# Nanobody mutants against a putative nucleotide kinase

The target is a putative nucleotide kinase from Thermotogae.

Target sequence: MKFFITGERNVGKSYLVERIKPVVKYRGFETRFDNDLENLYMNFYEGDSLLIGTRERGRLRIVEEGFLFATKLLGSLDIPNDNLLIMDEIGFLEEDSPEFQQAVVSSLRRAKHCLCVLRKGNFSFIDHLKRSMGIGSIELTEANREDVFGRVVREIEKERANLPSPGGDEGI

Starting nanobody, numbered sequentially along the chain: QLQLVESGGGLVQAGGSMRLSCAASGSITNKIMGWHRQAPGKQRELVAAIVGDVTLYDDSVKGRFTISRDNTKNTVYLQMNSLKVEDTAVYYCARLGPGLNEATYWGQGTQVTVSS

Structure prediction before any mutation:
């Protein structure tokens, strides 16, 4: 099952991802700024962190070596069928990295299950990604975020219910 | 605390080959490891980086240098072929930080001298 989610800043997209993580096995990455919002890092869940952007005079600039290494890591990432591929967040820096874009598309095609957080806006790579995968995005809002969470958890729980379980409890 | 100990440096003629080794005191699995070098009077620069089977090289050494690792021995290697006088430097093994131009832990360094 593949989920593409988007929405306005501060609608709780990262909160949704953090609520899902405890109930699944996962691979992939998250992007995070440092505390002073000057440096942007891509943190691979099974790997290390890479500096992918630096702020110069208020503008975020690409760190090319970071994206080159991230391309190789993502392209070689093992994504078992019982794992969720999480990519949080696909943003605008990828517009200038065609090799990373191809690694994103390839990883989504290899993964049985994915949760991809897409930056809201008019980005040609994001439009290409949705079109090439045949998947629309779910716009997260304050009004629907609990319903969206419930949908994601139900699909993930269906996947877990198909696996051998030691508990043997059929109730609840 | 990770401790890194380099070996294998020395004097070599231009066109020659040399292999550096870096023994780590702990697991290097899933850690970004690499080699930097510092030539006399120059800034320290990244030579190569590795995590898993994924490698990255500075343009000046592509096709001549090969980084590899053995996780069972917690060891990183740098095979240097077709050496040039401008490869003369102190070579540092490193547990690299996110920017690859900085490190959480450095080795003490090993001198590589390429004579013409």
């Amino acid at each position: 099952m593949k989920f593409f989610i988007t929405g306005e800043r501060n609608v709780g997209k990262s909160y949704l991802v953090e609520r899902i993580k405890p109930v699944v096995k996962y691979r992939g990455f998250e992007t995070r700024f440092d505390n002073d919002l000057e440096n942007l890092y891509m943190n691979f869940y099974e790997g290390d962190s890479l500096l992918i952007g630096t702020r110069e005079r208020g503008r975020l600039r690409i760190v090319e070596e970071g994206f080159l290494f991230a391309t190789k890591l993502l392209g070689s990432l093992d994504i078992p069928n019982d794992n969720l591929l999480i990519m949080d967040e696909i943003g605008f820096l990828e517009e200038d990295s065609p090799e990373f874009q191809q690694a994103v598309v390839s990883s989504l095609r290899r993964a049985k299950h994915c949760l991809c957080v897409l930056r809201k806006g008019n980005f040609s790579f994001i439009d290409h990604l949705k079109r090439s995968m045949g998947i629309g995005s779910i716009e997260l809002t304050e009004a629907n975020r609990e319903d969206v969470f419930g949908r994601v958890v139900r699909e993930i729980e269906k996947e877990r219910a198909n696996l051998p379980s030691p508990g043997g409890d059929e109730g609840i | 605390q990770l401790q890194l100990v380099e070996s294998g440096g020395g004097l070599v003629q231009a066109g020659g080959s040399m292999r550096l080794s870096c023994a780590a005191s702990g697991s290097i699995t899933n850690k970004i490891m690499g080699w930097h070098r510092q030539a006399p009077g120059k800034q320290r620069e990244l030579v190569a980086a590795i995590v898993g089977d994924v490698t990255l090289y500075d343009d000046s050494v592509k096709g001549r240098f090969t980084i590899s690792r053995d996780n069972t021995k917690n060891t990183v290697y740098l095979q240097m072929n077709s050496l040039k006088v401008e490869d003369t430097a102190v070579y540092y093994c490193a547990r690299l930080g996110p920017g690859l131009n900085e490190a959480t832990y450095w080795g003490q360094g090993t001198q590589v001298t390429v004579s013409s």

Every structure and every effect on binding described here is a computed prediction, not a measurement.

## 1. Leu56→Tyr

What happens when the nanobody's CDR2 gains an aromatic ring through Leu56→Tyr?

Result: The change is predicted to impair binding. Leu56 rests against Phe69 on a target helix, and the larger, more rigid tyrosine may fit that space poorly. The mutant cannot be placed reliably on the target, so its contacts are unknown. The starting design remains the incumbent, the best so far.

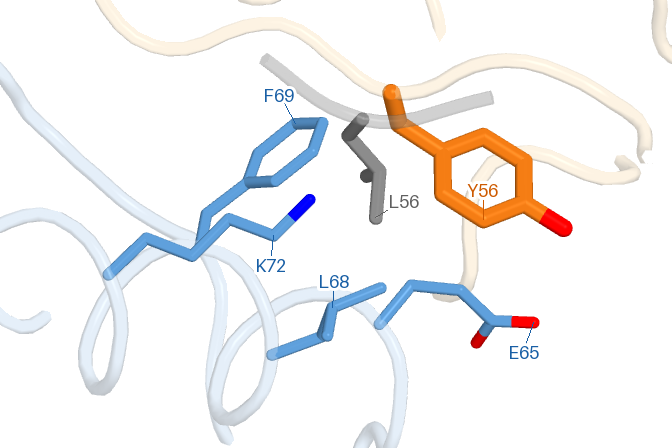
Leu56→Tyr near target Glu65, Leu68, Phe69 and Lys72, with the old side chain gray, the new one orange and target residues blue. Only one of the repeated predictions is pictured each time, with dashes for its possible hydrogen bonds; the text counts only contacts that most of the models share.

## 2. Ala49→Gly

Does removing a methyl group from CDR2 with Ala49→Gly matter?

Result: Predicted affinity is lower, and alanine stays. Ala49 only grazes target Phe69 and the mutant's placement is uncertain, so contacts explain little. Glycine might loosen the local backbone.

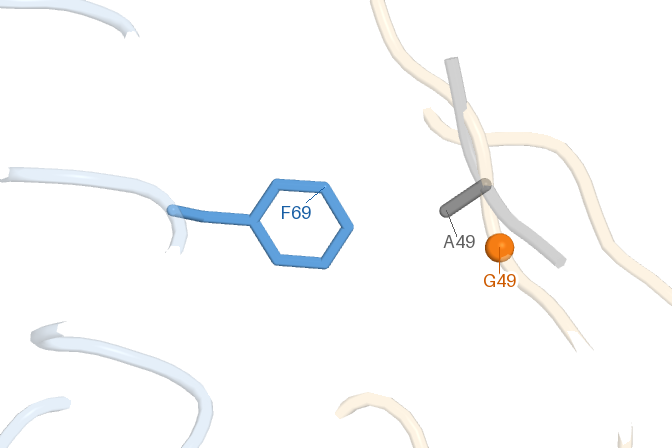
Ala49→Gly beside target Phe69.

## 3. Val51→Lys

How does the starting design respond to Val51→Lys, which adds a positive charge to CDR2?

Result: The change is predicted to be deleterious and is not kept. Val51 makes nonpolar contact with target Phe69 and Leu73. No dependable binding orientation emerges for this mutant, which leaves the cause unresolved.

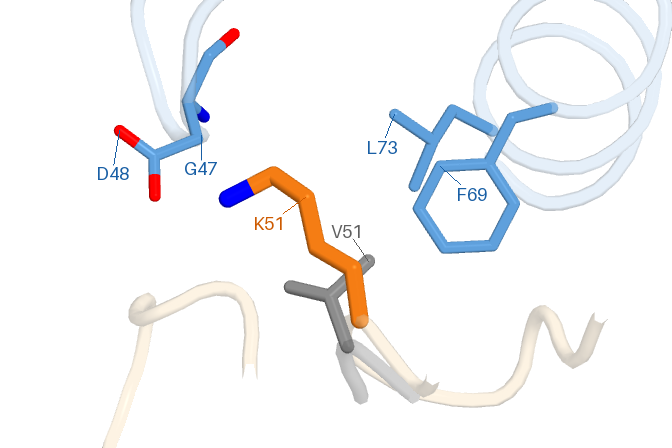
Val51→Lys overlaid on the incumbent's pose, with target Gly47, Asp48, Phe69 and Leu73.

## 4. Gly99→Met

What does a long, flexible side chain do in CDR3, as in Gly99→Met?

Result: Predicted affinity falls, so the incumbent stands. Gly99 just brushes Leu51 on a target strand. Methionine's shape may not suit this spot, although the mutant complex is too uncertain to show where it settles.

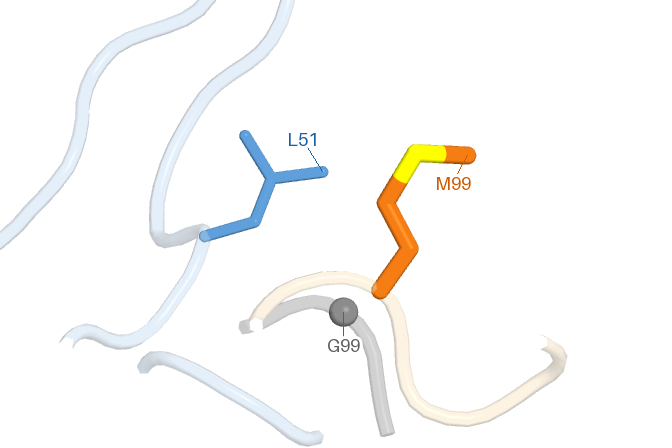
Gly99→Met next to target Leu51.

## 5. Pro98→Tyr

What follows from exchanging one ring for another in CDR3 with Pro98→Tyr?

Result: The change is predicted to impair binding severely and is dropped. Pro98 nestles against target Tyr41, Ser49 and Leu50, and its backbone hydrogen-bonds to that of target Leu51. Proline probably holds the loop in shape for this pairing. Tyrosine is bulkier and lacks that restraint, and the mutant has no convincing fit.

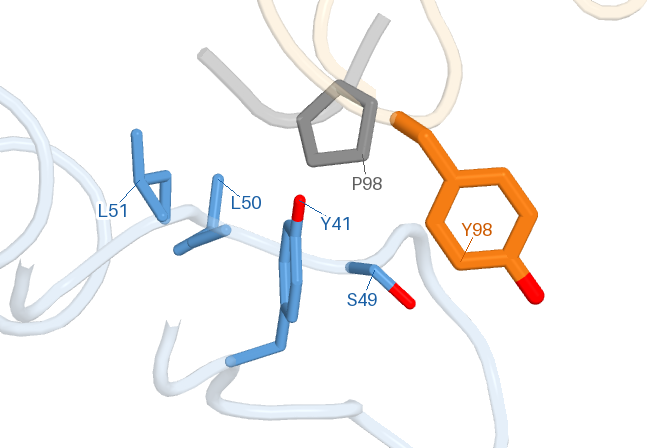
Pro98→Tyr among target Tyr41, Ser49, Leu50 and Leu51.

## 6. Pro98→Asn

How does a small polar residue fare at the same position, with Pro98→Asn?

Result: Predicted affinity is far lower than the incumbent's, and proline is retained. Again the nanobody cannot be positioned with confidence. Since both a small and a large replacement fare badly, the likely problem is losing proline's rigidity and close fit against the target strands.

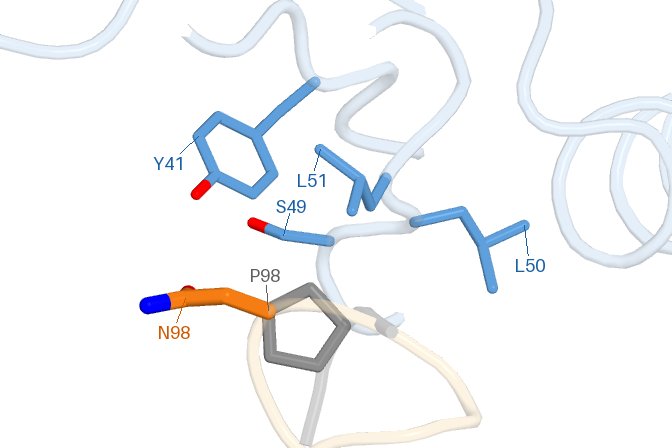
Pro98→Asn with target Tyr41, Ser49, Leu50 and Leu51.

## 7. Val54→Asp and Leu56→Tyr

What is the joint effect of Val54→Asp and Leu56→Tyr in CDR2?

Result: The pair is predicted to be strongly deleterious, and neither change is kept. Val54 lies against target Phe69, Lys72 and Leu73, while Leu56 also meets Phe69. The new contacts are undetermined. Tyrosine alone carries a smaller penalty in mutant 1, suggesting that aspartate adds to it, perhaps by burying a charge against nonpolar side chains.

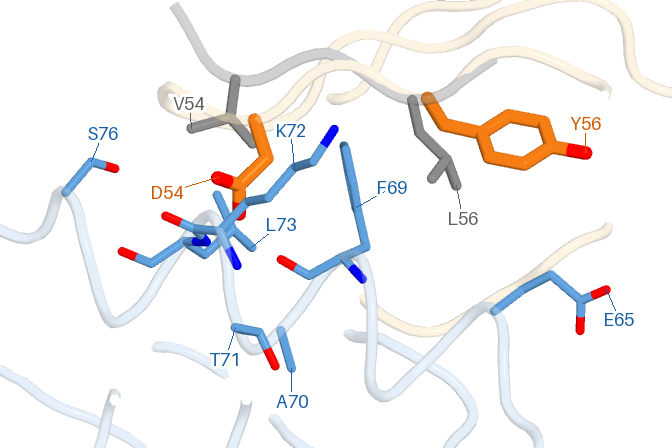
Val54→Asp and Leu56→Tyr overlaid on the incumbent's pose, with target residues including Glu65, Phe69, Lys72 and Leu73.

## 8. Arg95→Leu

What if CDR3 trades a charge for a hydrophobic group through Arg95→Leu?

Result: Predicted affinity drops sharply, so arginine stays. In the incumbent, Arg95 forms a salt bridge with target Asp48. Leucine cannot make that ion pair, which plausibly accounts for the drop, though the mutant's binding geometry is unresolved.

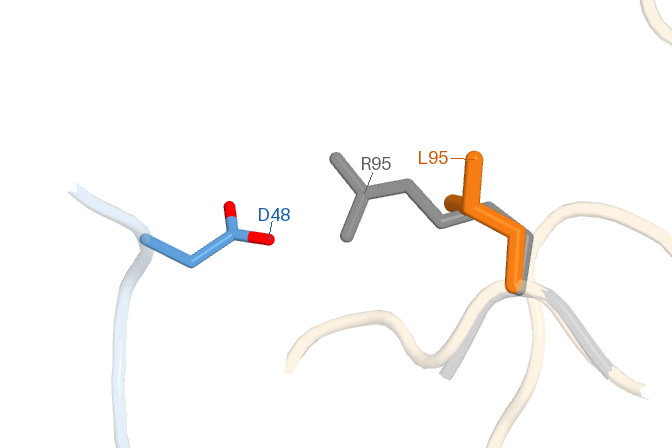
Arg95→Leu superimposed on the incumbent's pose, beside target Asp48.

## 9. Ile32→Leu

Does swapping isomers in CDR1 with Ile32→Leu make a difference?

Result: The change is predicted to impair binding greatly and is discarded. Ile32 touches target Asp48 and Phe69, and its backbone hydrogen-bonds to Asp48. The mutant yields no trustworthy complex. Leucine has the same size but branches farther from the backbone, so exact shape appears to matter here.

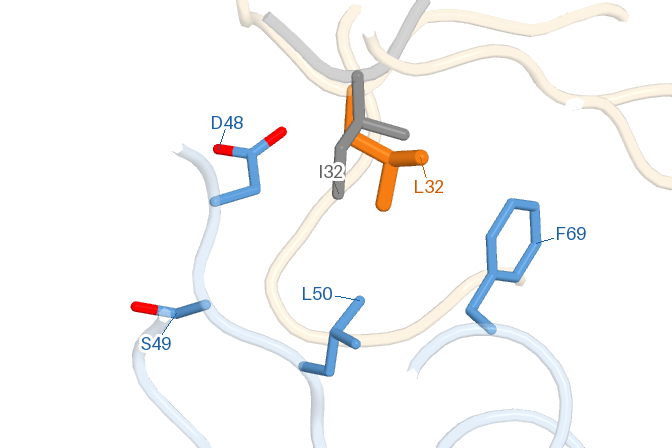
Ile32→Leu near target Asp48, Ser49, Leu50 and Phe69.

## 10. Val54→Trp

How does a much larger hydrophobic residue perform in CDR2, with Val54→Trp?

Result: Predicted affinity is much lower, leaving the starting design as the incumbent. Valine's niche among target Phe69, Lys72 and Leu73 may be too tight for an indole ring, but the mutant's position is too doubtful to confirm this. Together with mutant 7, the outcome suggests a preference for a compact, nonpolar residue.

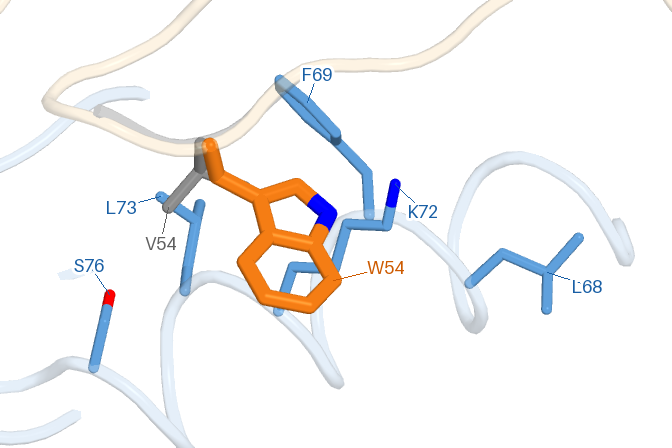
Val54→Trp overlaid on the incumbent's pose, with target Leu68, Phe69, Lys72, Leu73 and Ser76.

## 11. Gly99→Ile and Asn101→Arg

What do Gly99→Ile and Asn101→Arg do together in CDR3?

Result: The pair is predicted to improve binding, and this mutant becomes the incumbent. Ile99 sits against target Leu51, which glycine only skims. Whereas Asn101 has no consistent partner, Arg101 lies along target Glu65 and forms a salt bridge with it. Between them, the nanobody's Leu100 gains contacts with target Leu50 and Glu65. Both nonpolar packing and charge pairing may contribute, and neither change can be credited alone.

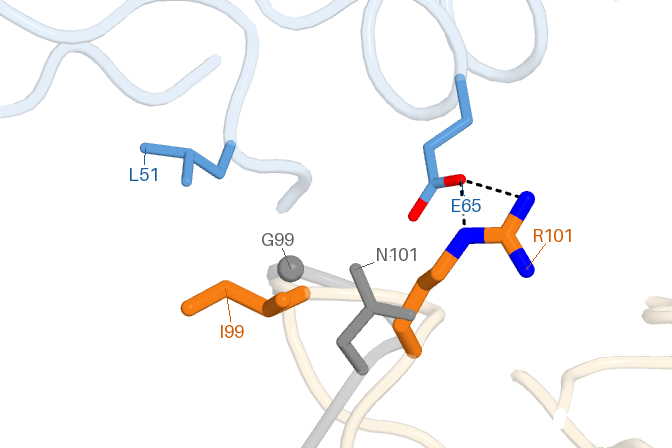
Gly99→Ile and Asn101→Arg with target Leu51 and Glu65.

## 12. Gly52→Asn

With Ile99 and Arg101 in place, what is the effect of Gly52→Asn in CDR2?

Result: Predicted affinity is higher, and Asn52 joins the incumbent. Neither glycine nor asparagine touches the target consistently here, so contacts do not explain the gain. An effect on loop conformation is possible.

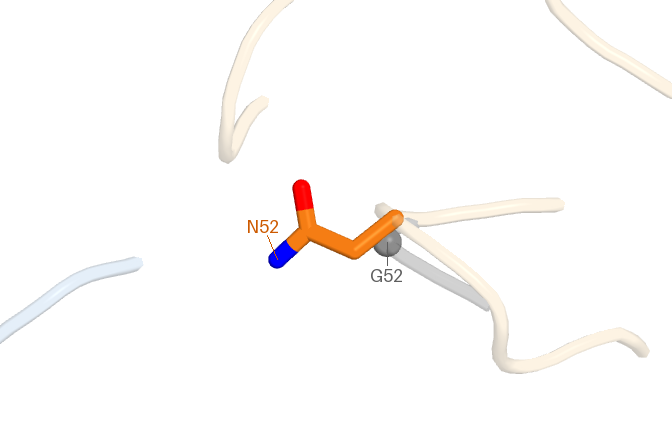
Gly52→Asn, with no target residue near enough to be drawn.

## 13. Ala49→Asp and Val54→Trp

How does this incumbent respond to Ala49→Asp combined with Val54→Trp in CDR2?

Result: The combination is predicted to be highly deleterious and is not carried forward. In the incumbent, Ala49 now presses against target Phe69, and Val54 still meets Phe69, Lys72 and Leu73. The mutant's contacts cannot be assigned. Tryptophan could account for the loss, given mutant 10. A charge beside the target's aromatic ring may also be costly, but that effect is not isolated.

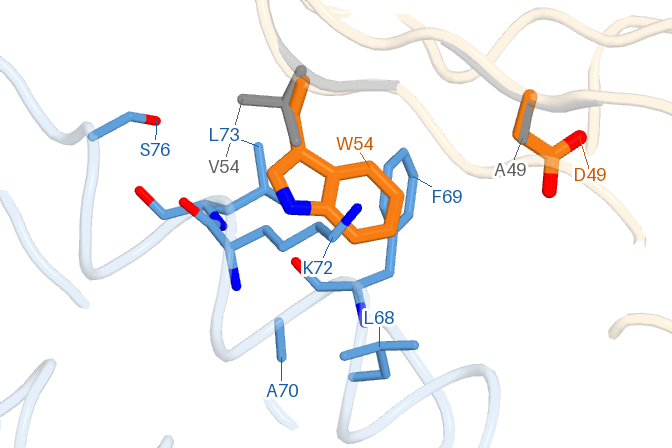
Ala49→Asp and Val54→Trp superimposed on the incumbent's pose, with target residues including Phe69, Lys72 and Leu73.

## 14. Val51→Lys

What does Val51→Lys do in a nanobody carrying Asn52, Ile99 and Arg101?

Result: Here the change is predicted to be beneficial, giving a new incumbent. Lys51 preserves valine's contacts with target Phe69 and Leu73, presumably through its hydrocarbon stem, and also reaches target Asp48 to form a salt bridge. Meanwhile, the nanobody's Ile32 loses its backbone hydrogen bond to Asp48, and its Asn30 loses both its packing against target Glu46 and a hydrogen bond to that residue's backbone.

The same change lowers predicted affinity in mutant 3, so its value depends on the surrounding sequence. The intervening changes may steady the interface enough for lysine to pair productively.

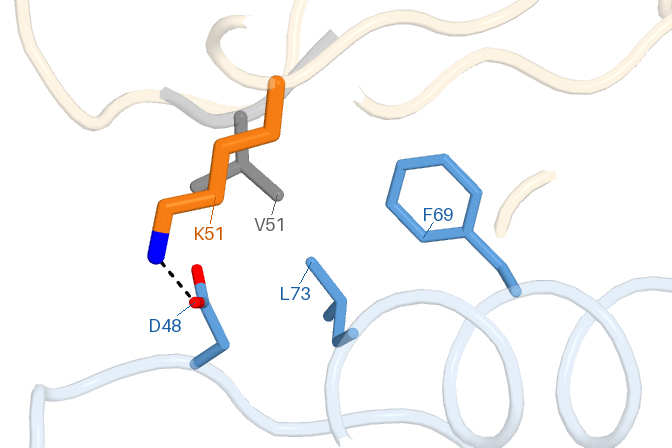
Val51→Lys with target Asp48, Phe69 and Leu73.

## 15. Ile99→Leu

What comes of moving a side-chain branch in CDR3 with Ile99→Leu?

Result: Predicted affinity is far lower, and isoleucine stays. Both residues rest against target Leu51, so the contacts do not account for the gap. Methionine also fares poorly here in mutant 4, which hints that isoleucine's branch next to the backbone helps shape the loop.

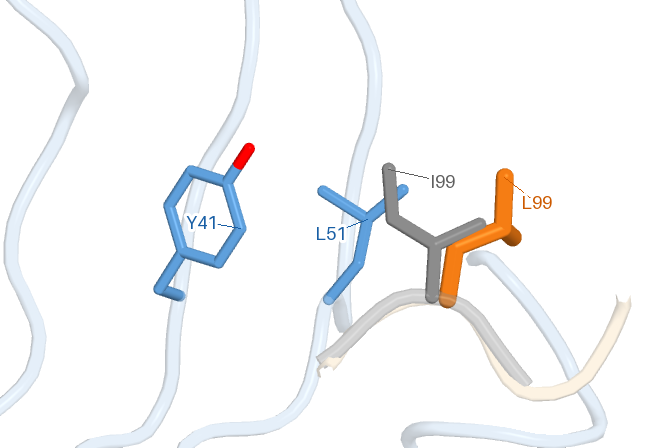
Ile99→Leu beside target Tyr41 and Leu51.

## The final design

Mutant 14 is the best overall. It carries Val51→Lys, Gly52→Asn, Gly99→Ile and Asn101→Arg, its interface is modelled with confidence, and its predicted affinity is far higher than the starting design's.

Final sequence: QLQLVESGGGLVQAGGSMRLSCAASGSITNKIMGWHRQAPGKQRELVAAIKNDVTLYDDSVKGRFTISRDNTKNTVYLQMNSLKVEDTAVYYCARLGPILREATYWGQGTQVTVSS

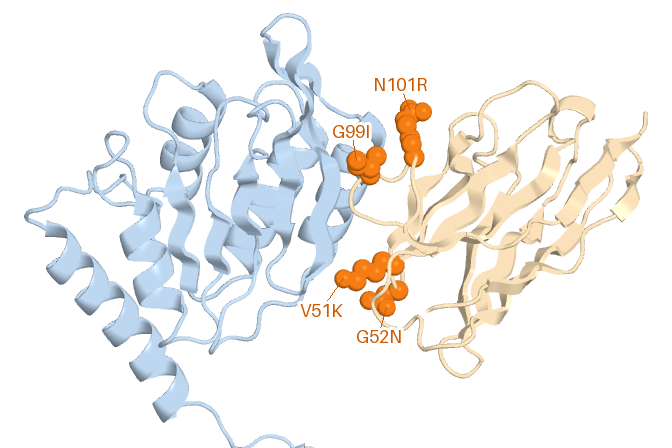
The whole final complex, with the target pale blue, the nanobody pale orange and side chains that differ from the start as orange spheres.

## What this target wants from a binder

The predictions favor closely fitting aliphatic side chains around target Phe69, supplied by the nanobody's Ile32, Val54, Leu56 and Leu100. The backbone of its Thr55 adds a hydrogen bond to target Lys72. Along the target strands, they favor proline at nanobody position 98, pairing backbone to backbone with target Leu51, followed by isoleucine at 99.

Positive charges complement the target's acidic residues in the best design, where Lys51 pairs with target Asp48 and Arg101 with target Glu65. Lysine is favored only in the background containing Asn52, Ile99 and Arg101, and Asn52 is favored without any steady contact. Arginine is preferred to leucine at 95 in the starting design, although its salt bridge is not among the final contacts.

The predictions argue against replacing Pro98, placing bulk or probably negative charge at 54, and using tyrosine at 56, glycine at 49 or methionine at 99. They also call for caution with conservative changes, since leucine in place of isoleucine at either 32 or 99 carries a large predicted cost.